Engineer: The target is the YbaB/EbfC DNA-binding family protein from Actinomycetes, and the binder is an 86-residue minibinder.
Target sequence: MRIEVEGSNPTADLESLRDWFAEVDELRGRVDEIQAPAGADKLGPLLEALSVAAGSGGVAAAVAASVIAWLRTRAGVVRVRVERPDGTKVSVDATSVRTLSPEAVRAQVEQLLSAIEPPR
Starting binder sequence: MLKVKVEKTKKGLLILEVNFDGKFLFDVAKKSPDYKDVKEEITLKGENLEEDVEKIIKFIKSSNLSEDDKEFIIKNVRFTIKILKR

Predicted structure:
Amino acid sequence: MRIEVEGSNPTADLESLRDWFAEVDELRGRVDEIQAPAGADKLGPLLEALSVAAGSGGVAAAVAASVIAWLRTRAGVVRVRVERPDGTKVSVDATSVRTLSPEAVRAQVEQLLSAIEPPR
Amino acid sequence: MLKVKVEKTKKGLLILEVNFDGKFLFDVAKKSPDYKDVKEEITLKGENLEEDVEKIIKFIKSSNLSEDDKEFIIKNVRFTIKILKR
Repeated sequence: MRIEVEGSNPTADLESLRDWFAEVDELRGRVDEIQAPAGADKLGPLLEALSVAAGSGGVAAAVAASVIAWLRTRAGVVRVRVERPDGTKVSVDATSVRTLSPEAVRAQVEQLLSAIEPPR
Repeated sequence: MLKVKVEKTKKGLLILEVNFDGKFLFDVAKKSPDYKDVKEEITLKGENLEEDVEKIIKFIKSSNLSEDDKEFIIKNVRFTIKILKR
């Protein structure tokens, strides 16, 4: 699955999210970087997205929980978009998750998981 | 104010977007190759979320969307109750 971040500083937020995923045991060795093509005159390649090898529901659950937990640490306007290989997409915003109760956070994780878990 | 937007694009993308009190909660989209010309926006006060969500579901069930598209939208709209519960 492909994970993108929108906001005022999307590259920095993606790097932060990548580092966040590195601390999650279930995601170890499953996260790859997707960098922008070398068409820009920028100072080297830019992190454009993350790719997660999510062939199981357990990996999908870890992604859903980690993304929501990470979004709750963001102070500004930040939106994560997750896309499955079949083209199903879901977006969640840091503003919406920062003030949720623990039960509401779990529900948001379930909503994200429902959208990204492999079909049966 | 609970605001729900449902759109089926001419390129076959089915989109649901949910906002509450001006805050974006989530959106979700899938490929749905049967073209329908649907673009609906429903705004409800959000004072009784269970009643408001059931009104949205009834509206979706009466739409021109396919049964698979209706099920996808309804499944996702129901998460709104749990997410907004205090």
Every structure and every binding outcome discussed here is computed by a prediction model, not measured in a laboratory. The first variant is Leu25Phe/Phe26Val/Ile83Leu. What do those binder residues touch, and what happens?

Analyst: Leu25 and Phe26 sit on the binder's strand 3, where Leu25's backbone hydrogen-bonds to the target's Ser96 and Phe26 packs against the target's Gln111. Ile83, on helix 2, packs on target residues Leu100, Ala107 and Gln108. The variant is predicted to bind far more weakly, so the starting design stands. The model finds no placement it trusts, so new contacts can't be read, and the three substitutions can't be told apart.

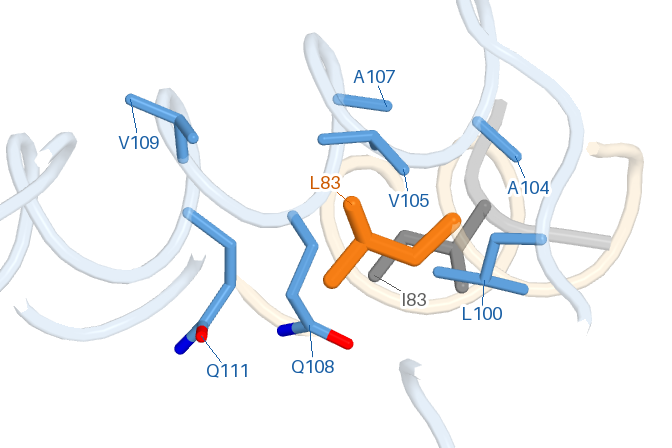
Ile83Leu laid onto the earlier design's pose, with the old side chain gray, the new one orange, and target residues including Leu100, Ala107 and Gln108 blue. Each close-up shows one of several predicted models, with close polar atoms joined by dashes; the discussion ignores those that don't recur across predictions.

Engineer: Next is Phe24Gln/Phe26Thr/Lys82Tyr.

Analyst: Phe24, on strand 3, packs on the target's Arg79, Ser91, Val92 and Asp93, and its backbone hydrogen-bonds to the target's Ser96. Phe26 covers Gln111, while Lys82 on helix 2 only brushes the target's Ala104, Ala107 and Glu110. This is a much poorer predicted binder, again without a reliable pose. A likely reason is that two aromatic rings give way to smaller, polar side chains, though the tyrosine may contribute too.

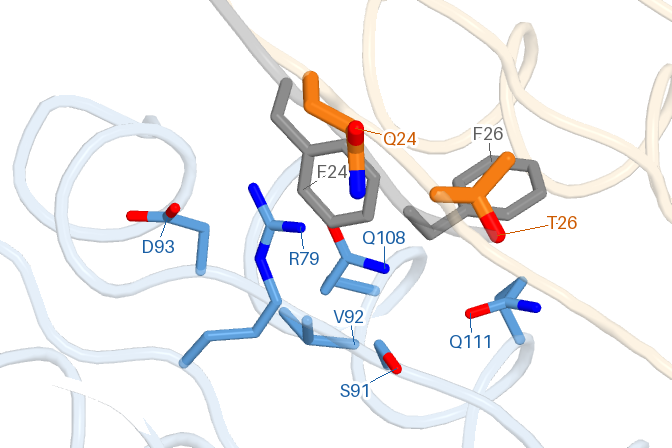
Phe24Gln and Phe26Thr laid onto the earlier design's pose, with target residues including Arg79, Ser91, Val92, Asp93 and Gln111.

Engineer: Phe26Met comes alone. Does another hydrophobic side chain serve at that strand position?

Analyst: Phe26 starts from its packing against the target's Gln111. With methionine there, the modelled interface deteriorates sharply, and the binder's position becomes too uncertain to list contacts. Since this is a single substitution, the loss belongs to position 26. Methionine is hydrophobic but not aromatic, so the flat ring itself may matter.

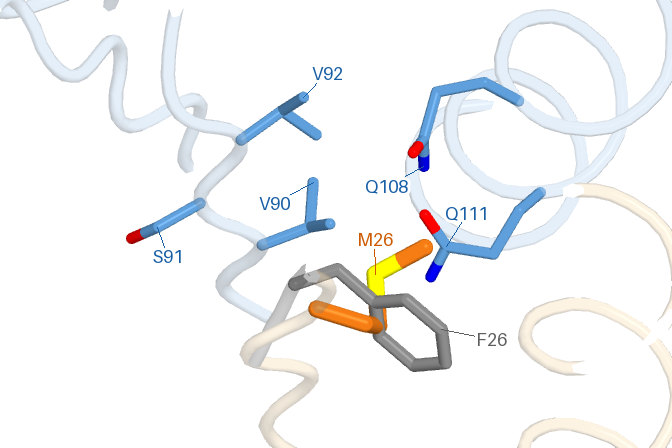
Phe26Met laid onto the earlier design's pose, with target residues including Val90, Val92, Gln108 and Gln111.

Engineer: What about Lys23Arg, at the start of the same stretch of strand 3?

Analyst: Lys23 packs on the target's Thr95. The variant is predicted to bind about as well as the best design so far, which is kept. Arg23 holds no lasting contact with the target, and the neighboring Phe24 loses its backbone hydrogen bond to Ser96. The positive charge is retained, and the Thr95 contact is probably worth little.

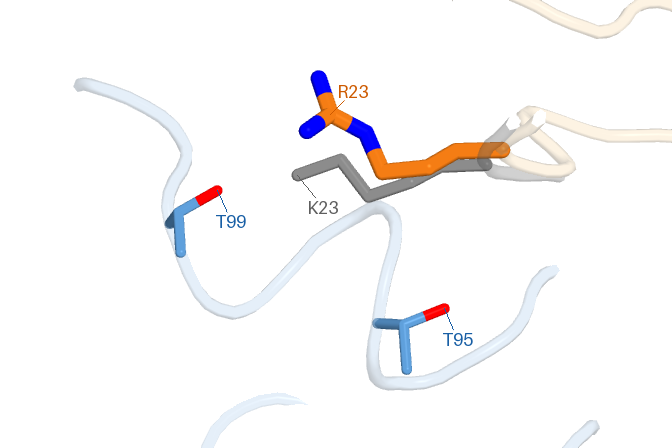
Lys23Arg, with target residues Thr95 and Thr99.

Engineer: Asp27Glu keeps the charge and lengthens the side chain. What does Asp27 do before the change?

Analyst: It sits mid-strand, facing the target's Ser91. The two backbones hydrogen-bond to each other, and the Asp27 side chain also hydrogen-bonds to Ser91, both to its backbone and to its side chain. Predicted binding is essentially unchanged, so the substitution isn't carried forward. Glu27 keeps the backbone pairing but loses the side-chain hydrogen bonds, which suggests that those bonds add little on their own.

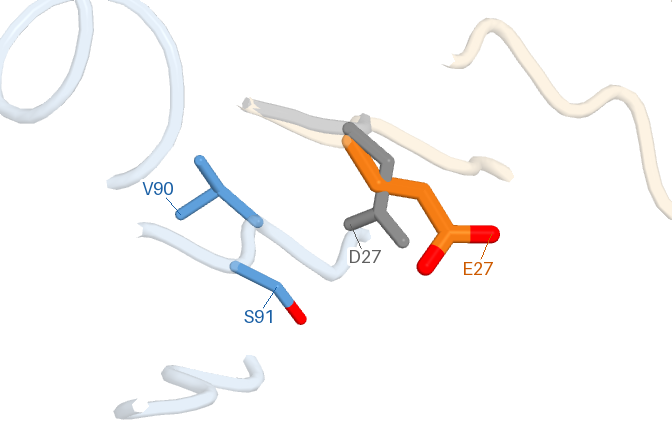
Asp27Glu, with target residues Val90 and Ser91.

Engineer: Phe26Tyr returns to position 26, this time keeping an aromatic ring.

Analyst: The residue replaced is again the phenylalanine that packs on the target's Gln111. Tyrosine makes a far poorer predicted binder, and the model can't settle on a pose. A ring alone is evidently not enough; the added polar hydroxyl may be unwelcome at this spot.

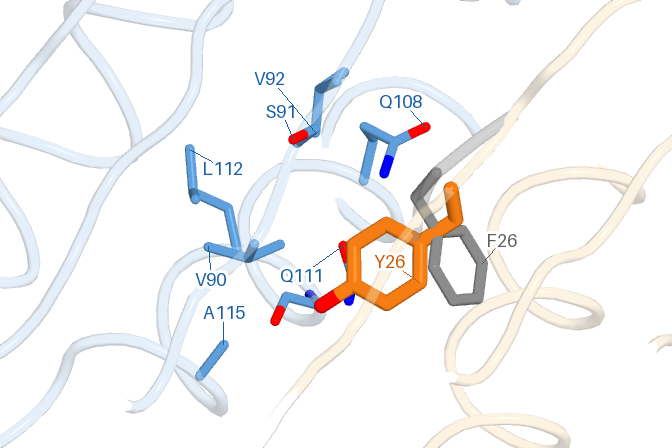
Phe26Tyr laid onto the earlier design's pose, with target residues including Val90, Gln108, Gln111 and Ala115.

Engineer: Then Lys23Asn/Val28Trp/Ile83Leu, which spans strand 3 and helix 2.

Analyst: Lys23 packs on the target's Thr95, and Ile83 on Leu100, Ala107 and Gln108. Val28 lightly touches the target's Lys89, Val90, Gln111 and Ala115. The variant is predicted to bind far more weakly, with no dependable contacts to report. Tryptophan is much larger than valine and might not fit, but nothing here separates it from the other two substitutions.

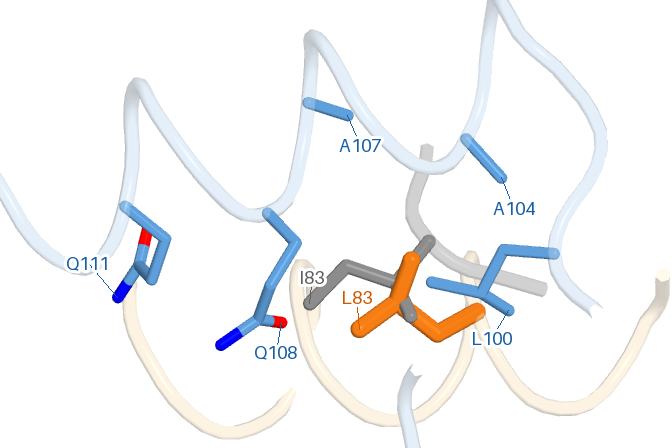
Ile83Leu, with target residues Leu100, Ala104, Ala107, Gln108 and Gln111.

Engineer: Lys31Pro is at the far end of strand 3. What is lost and gained?

Analyst: Lys31 merely grazes the target's Asp86 and Gly87. With proline, the variant is a better predicted binder and becomes the best design so far, so Pro31 is carried forward. Pro31 now packs on Gly87. Proline is rigid and nonpolar, which may make for a steadier contact than a long, flexible lysine.

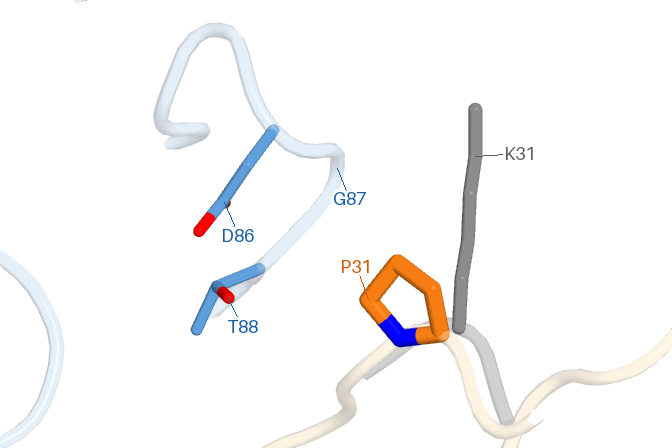
Lys31Pro, with target residues Asp86, Gly87 and Thr88.

Engineer: On that new background, Val28Trp is tried by itself.

Analyst: Val28 still touches the target's Lys89, Val90, Gln111 and Ala115 only lightly. The modelled interface deteriorates badly, and no pose is trustworthy. This isolates the tryptophan as harmful, and it could account for much of the earlier triple variant's loss. Sheer size is the likely problem.

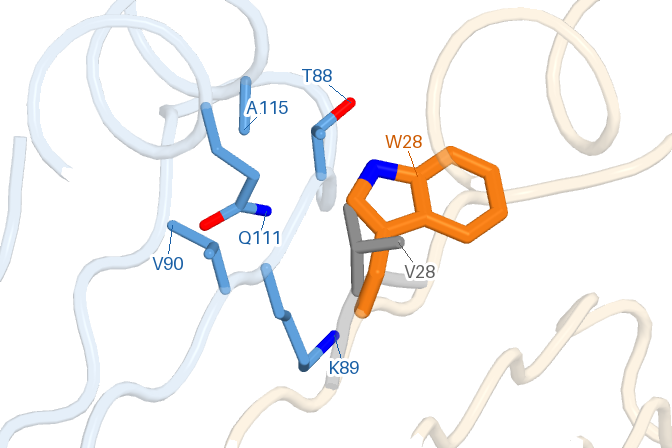
Val28Trp laid onto the earlier design's pose, with target residues including Lys89, Val90, Gln111 and Ala115.

Engineer: Asp27Phe swaps the acid for an aromatic ring.

Analyst: Asp27 has its backbone pairing and side-chain hydrogen bonds with the target's Ser91. The variant is predicted to bind far more weakly, and the best design so far stays. Phe27 keeps the backbone pairing and packs on Ser91; nearby, Phe26 and Val28 now pack on the target's Val90 and Lys30 on its Thr88, while Phe24 loses its backbone bond to Ser96. Lost side-chain hydrogen bonds can't be the whole reason, because Glu27 loses them at no predicted cost. A large hydrophobic ring in place of a charged side chain probably suits the site poorly.

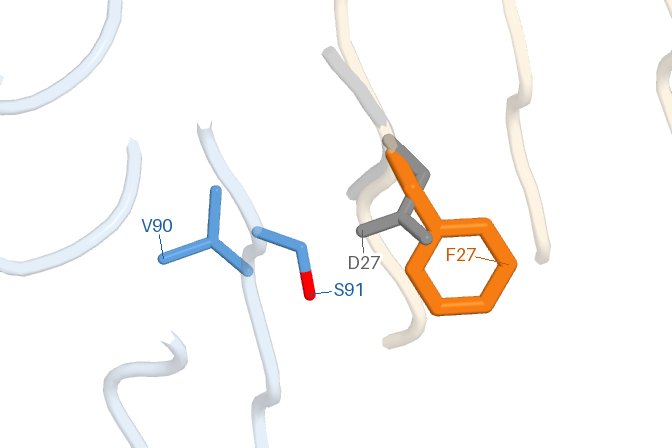
Asp27Phe, with target residues Val90 and Ser91.

Engineer: Leu25Tyr/Phe26Leu/Ile83Ala changes three hydrophobic positions.

Analyst: In this background Leu25 just skims the target's Ser91, Val92, Ser96 and Gln108. Phe26 packs on Gln111, and Ile83 on Leu100, Ala107 and Gln108. Together the substitutions give a much poorer predicted binder, with no reliable new contacts. Leucine and alanine both offer less bulk than the residues they replace, which may weaken the packing, but the shares can't be divided.

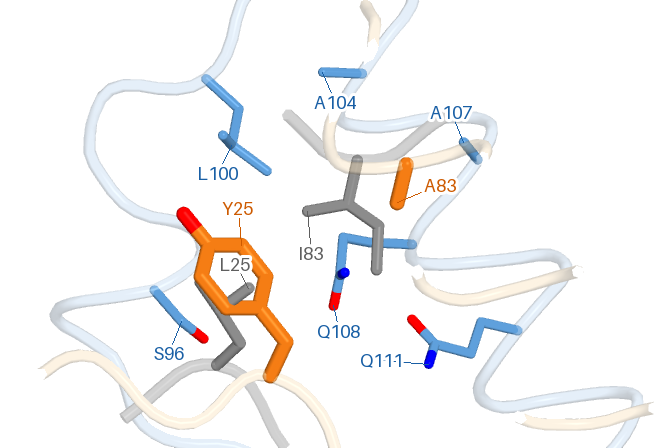
Leu25Tyr and Ile83Ala, with target residues including Ser96, Leu100, Ala107, Gln108 and Gln111.

Engineer: The next variant is Lys23Phe/Asn76Ile/Phe79Tyr.

Analyst: Lys23 packs on the target's Thr95. On helix 2, Asn76 grazes Gln111, and Phe79 packs on the target's Glu110, Gln111 and Ser114. This variant is predicted to bind more weakly, though the model still places it. Phe23 stays on Thr95, Ile76 packs on Gln111 and hydrogen-bonds to it through its backbone, and Tyr79 gains Ala107 and a hydrogen bond to Glu110 but gives up Ser114. Meanwhile Phe24 lets go of Arg79, Ser91 and Val92. That loss of packing may outweigh the local gains, whichever substitution causes it.

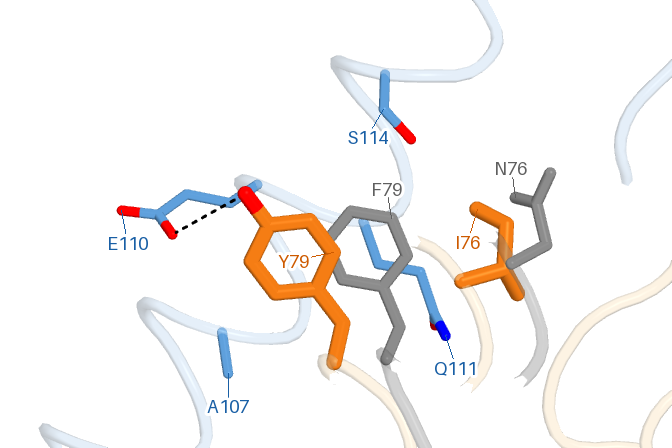
Asn76Ile and Phe79Tyr, with target residues Ala107, Glu110, Gln111 and Ser114.

Engineer: And Lys23Thr alone?

Analyst: The lysine's contact is still the target's Thr95. Predicted binding barely moves, so lysine remains. Thr23 packs on the neighboring Ser96 instead, and Asn76 picks up a hydrogen bond to Gln111. With arginine equally neutral, position 23 seems to need neither a positive charge nor a long side chain.

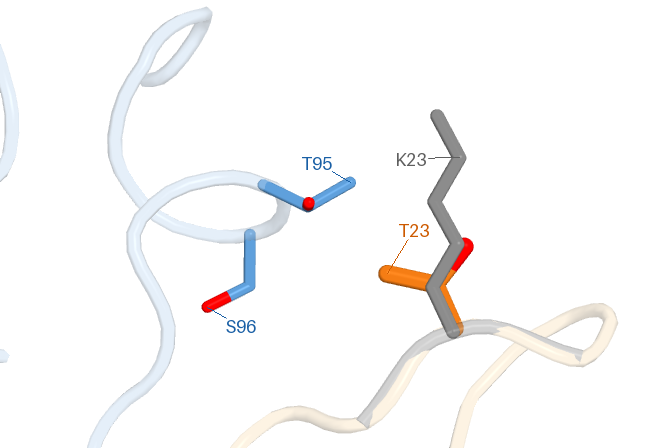
Lys23Thr, with target residues Thr95 and Ser96.

Engineer: Arg86Gln alters the binder's last residue, in a loop after helix 2.

Analyst: Arg86 has only a passing contact with the target's Ser101. The modelled interface improves, and Gln86 joins Pro31 in the best design so far. Gln86 packs on the target's Glu103 and Ala104. The shorter, uncharged side chain may simply settle more easily. Charge attraction doesn't explain the gain, since arginine would be the better partner for Glu103.

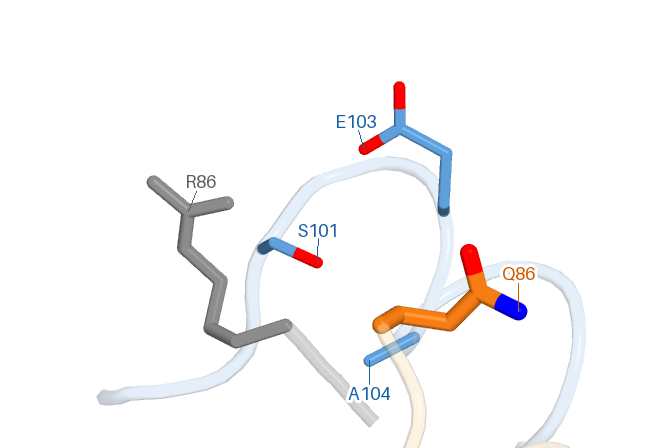
Arg86Gln, with target residues Ser101, Glu103 and Ala104.

Engineer: Asp27Glu is tried again on this background. Does the context change the answer?

Analyst: Asp27 still pairs with the target's Ser91 through backbone and side chain. The outcome is again about level with the best design so far, which keeps its aspartate. Glu27 retains only the backbone pairing; elsewhere Lys23 leaves Thr95 and Lys75 loses a hydrogen bond to the target's Ser114. The repeat supports the view that either acid is tolerated.

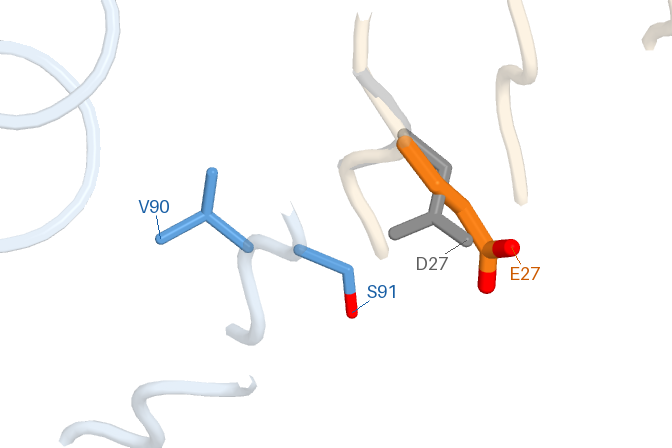
Asp27Glu in the later background, with target residues Val90 and Ser91.

Engineer: Leu13Met/Leu25Thr/Lys82Arg touches strand 2, strand 3 and helix 2.

Analyst: Leu13 skims the target's Lys89, and Leu25 skims Ser91, Val92, Ser96 and Gln108. Lys82 now forms a salt bridge with the target's Glu110. The variant is a poorer predicted binder. Arg82 keeps the salt bridge and packs on Ala107, Met13 brushes Gly87, and Thr25 hydrogen-bonds to Asp93 while its backbone bonds to Ser96. However, Phe24 loses its packing on Arg79 and Ser91 and shifts to Ser96, Lys23 loses Thr95, and Phe26 moves onto Val90 and Val92. As with the earlier triple variant on strand 3 and helix 2, disturbed Phe24 packing is a plausible cause, but no single substitution can be blamed.

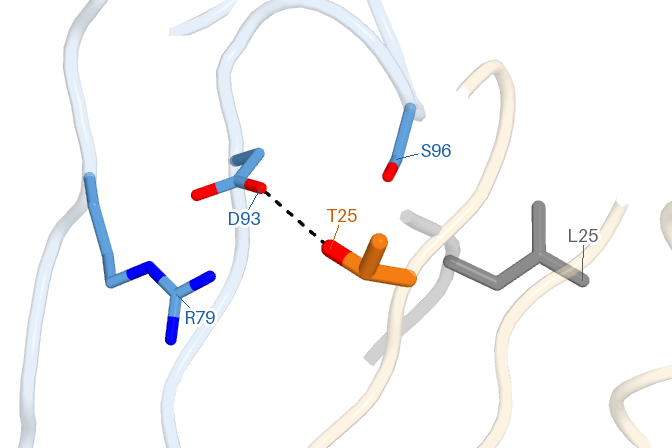
Leu25Thr, with target residues Arg79, Asp93 and Ser96.

Engineer: Now Ala29Ser/Ser32Thr/Val38Tyr. Do these residues reach the target at all?

Analyst: Only Ala29 does, through backbone pairing with the target's Lys89. Ser32, in a loop, and Val38, on strand 4, make no lasting contact. The variant is predicted to bind more tightly, so all three substitutions are carried forward. Ser29 keeps the same pairing, and Thr32 and Tyr38 remain out of contact. Ile83 gains packing on Gln111, while Lys75 loses its bond to Ser114. These contacts don't really explain the improvement, and credit can't be split among the three.

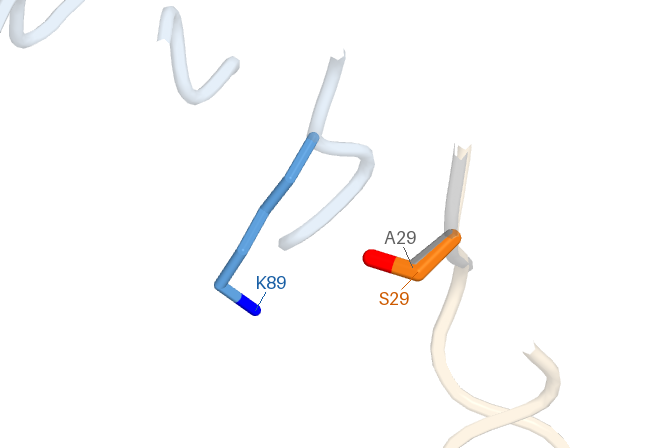
Ala29Ser, with target residue Lys89.

Engineer: Phe26Val/Asp27Glu/Lys82Leu follows.

Analyst: Phe26 packs on the target's Gln111, Asp27 bonds to and packs on Ser91, and Lys82 holds its salt bridge with Glu110. The modelled interface deteriorates severely. Val26 only skims Val90, Ser91, Val92 and Gln111; Glu27 keeps just the backbone pairing; and Leu82 trades the salt bridge for packing on Ala107. The backbone bond to Ser96 passes from Phe24 to Leu25, Lys30 packs on Thr88, and Pro31 on Asp86. Glu27 is neutral by itself, so suspicion falls on the smaller Val26, the uncharged Leu82, or both.

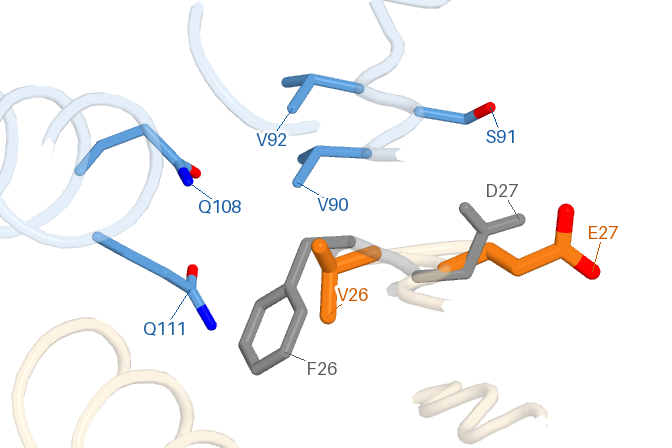
Phe26Val and Asp27Glu, with target residues including Val90, Ser91, Val92 and Gln111.

Engineer: What of Asp27Tyr/Ser29Ala/Phe59Lys?

Analyst: Asp27 has the same bonds and packing with the target's Ser91, Ser29 pairs with Lys89 through its backbone, and Phe59, on helix 1, doesn't touch the target. The variant is predicted to bind far more weakly. Tyr27 keeps the backbone pairing and the packing on Ser91, Ala29 pairs as before, and Lys59 stays clear of the target. Phe24 loses its backbone bond to Ser96, and Ile83 its packing on Gln111. An aromatic ring at position 27 is a reasonable suspect, since phenylalanine fails there alone, but the other two substitutions aren't cleared.

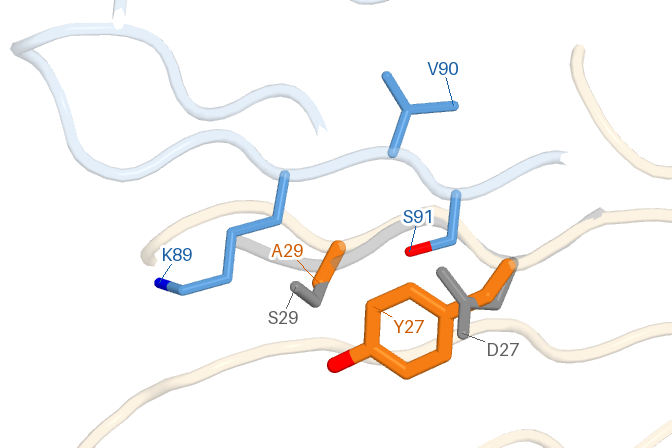
Asp27Tyr and Ser29Ala, with target residues Lys89, Val90 and Ser91.

Engineer: Which design finishes as the overall best?

Analyst: The one carrying Lys31Pro, Arg86Gln and Ala29Ser/Ser32Thr/Val38Tyr. It is a much better predicted binder than the starting design, and the model is confident in its interface.
Final binder sequence: MLKVKVEKTKKGLLILEVNFDGKFLFDVSKPTPDYKDYKEEITLKGENLEEDVEKIIKFIKSSNLSEDDKEFIIKNVRFTIKILKQ

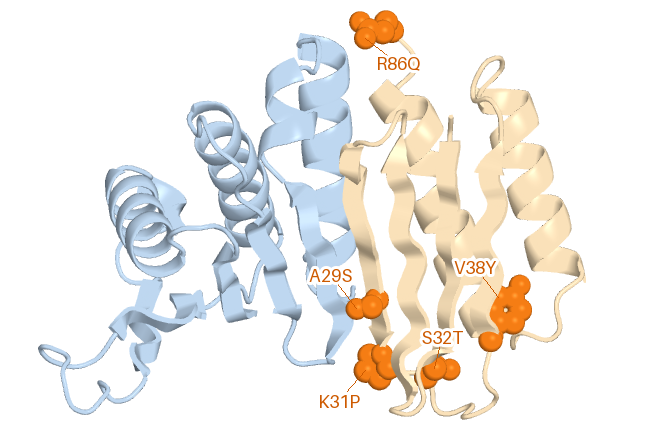
The whole final complex, with the target pale blue, the binder pale orange, and the side chains that differ from the start shown as orange spheres.

Engineer: What, then, does this target want from a binder?

Analyst: The predictions favor a strand paired with the target's edge around Lys89 and Ser91, backed by a helix against its Ala107 to Ser114 stretch. Phenylalanine at position 26 is the clearest demand: methionine and tyrosine each fail there alone, and variants with valine, threonine or leucine fail in company. Position 24 also appears to want its phenylalanine, packed across Arg79, Ser91, Val92 and Asp93, though it is replaced only alongside other changes.

At position 27, keep an acid. Aspartate and glutamate score alike, while phenylalanine is strongly disfavored. Position 28 should avoid tryptophan; the modest valine suits it. Position 23 is forgiving, accepting lysine, arginine or threonine.

On the helix, the predictions fit hydrophobic side chains at 79 and 83 and a positive charge at 82 facing Glu110, but those positions are tested only in combinations, so hold that advice loosely. At the edges, proline at 31 and glutamine at 86 are each favored on their own, where compact side chains replace long charged ones that barely engage the target. The serine, threonine and tyrosine at 29, 32 and 38 help as a set, for reasons the contacts leave open.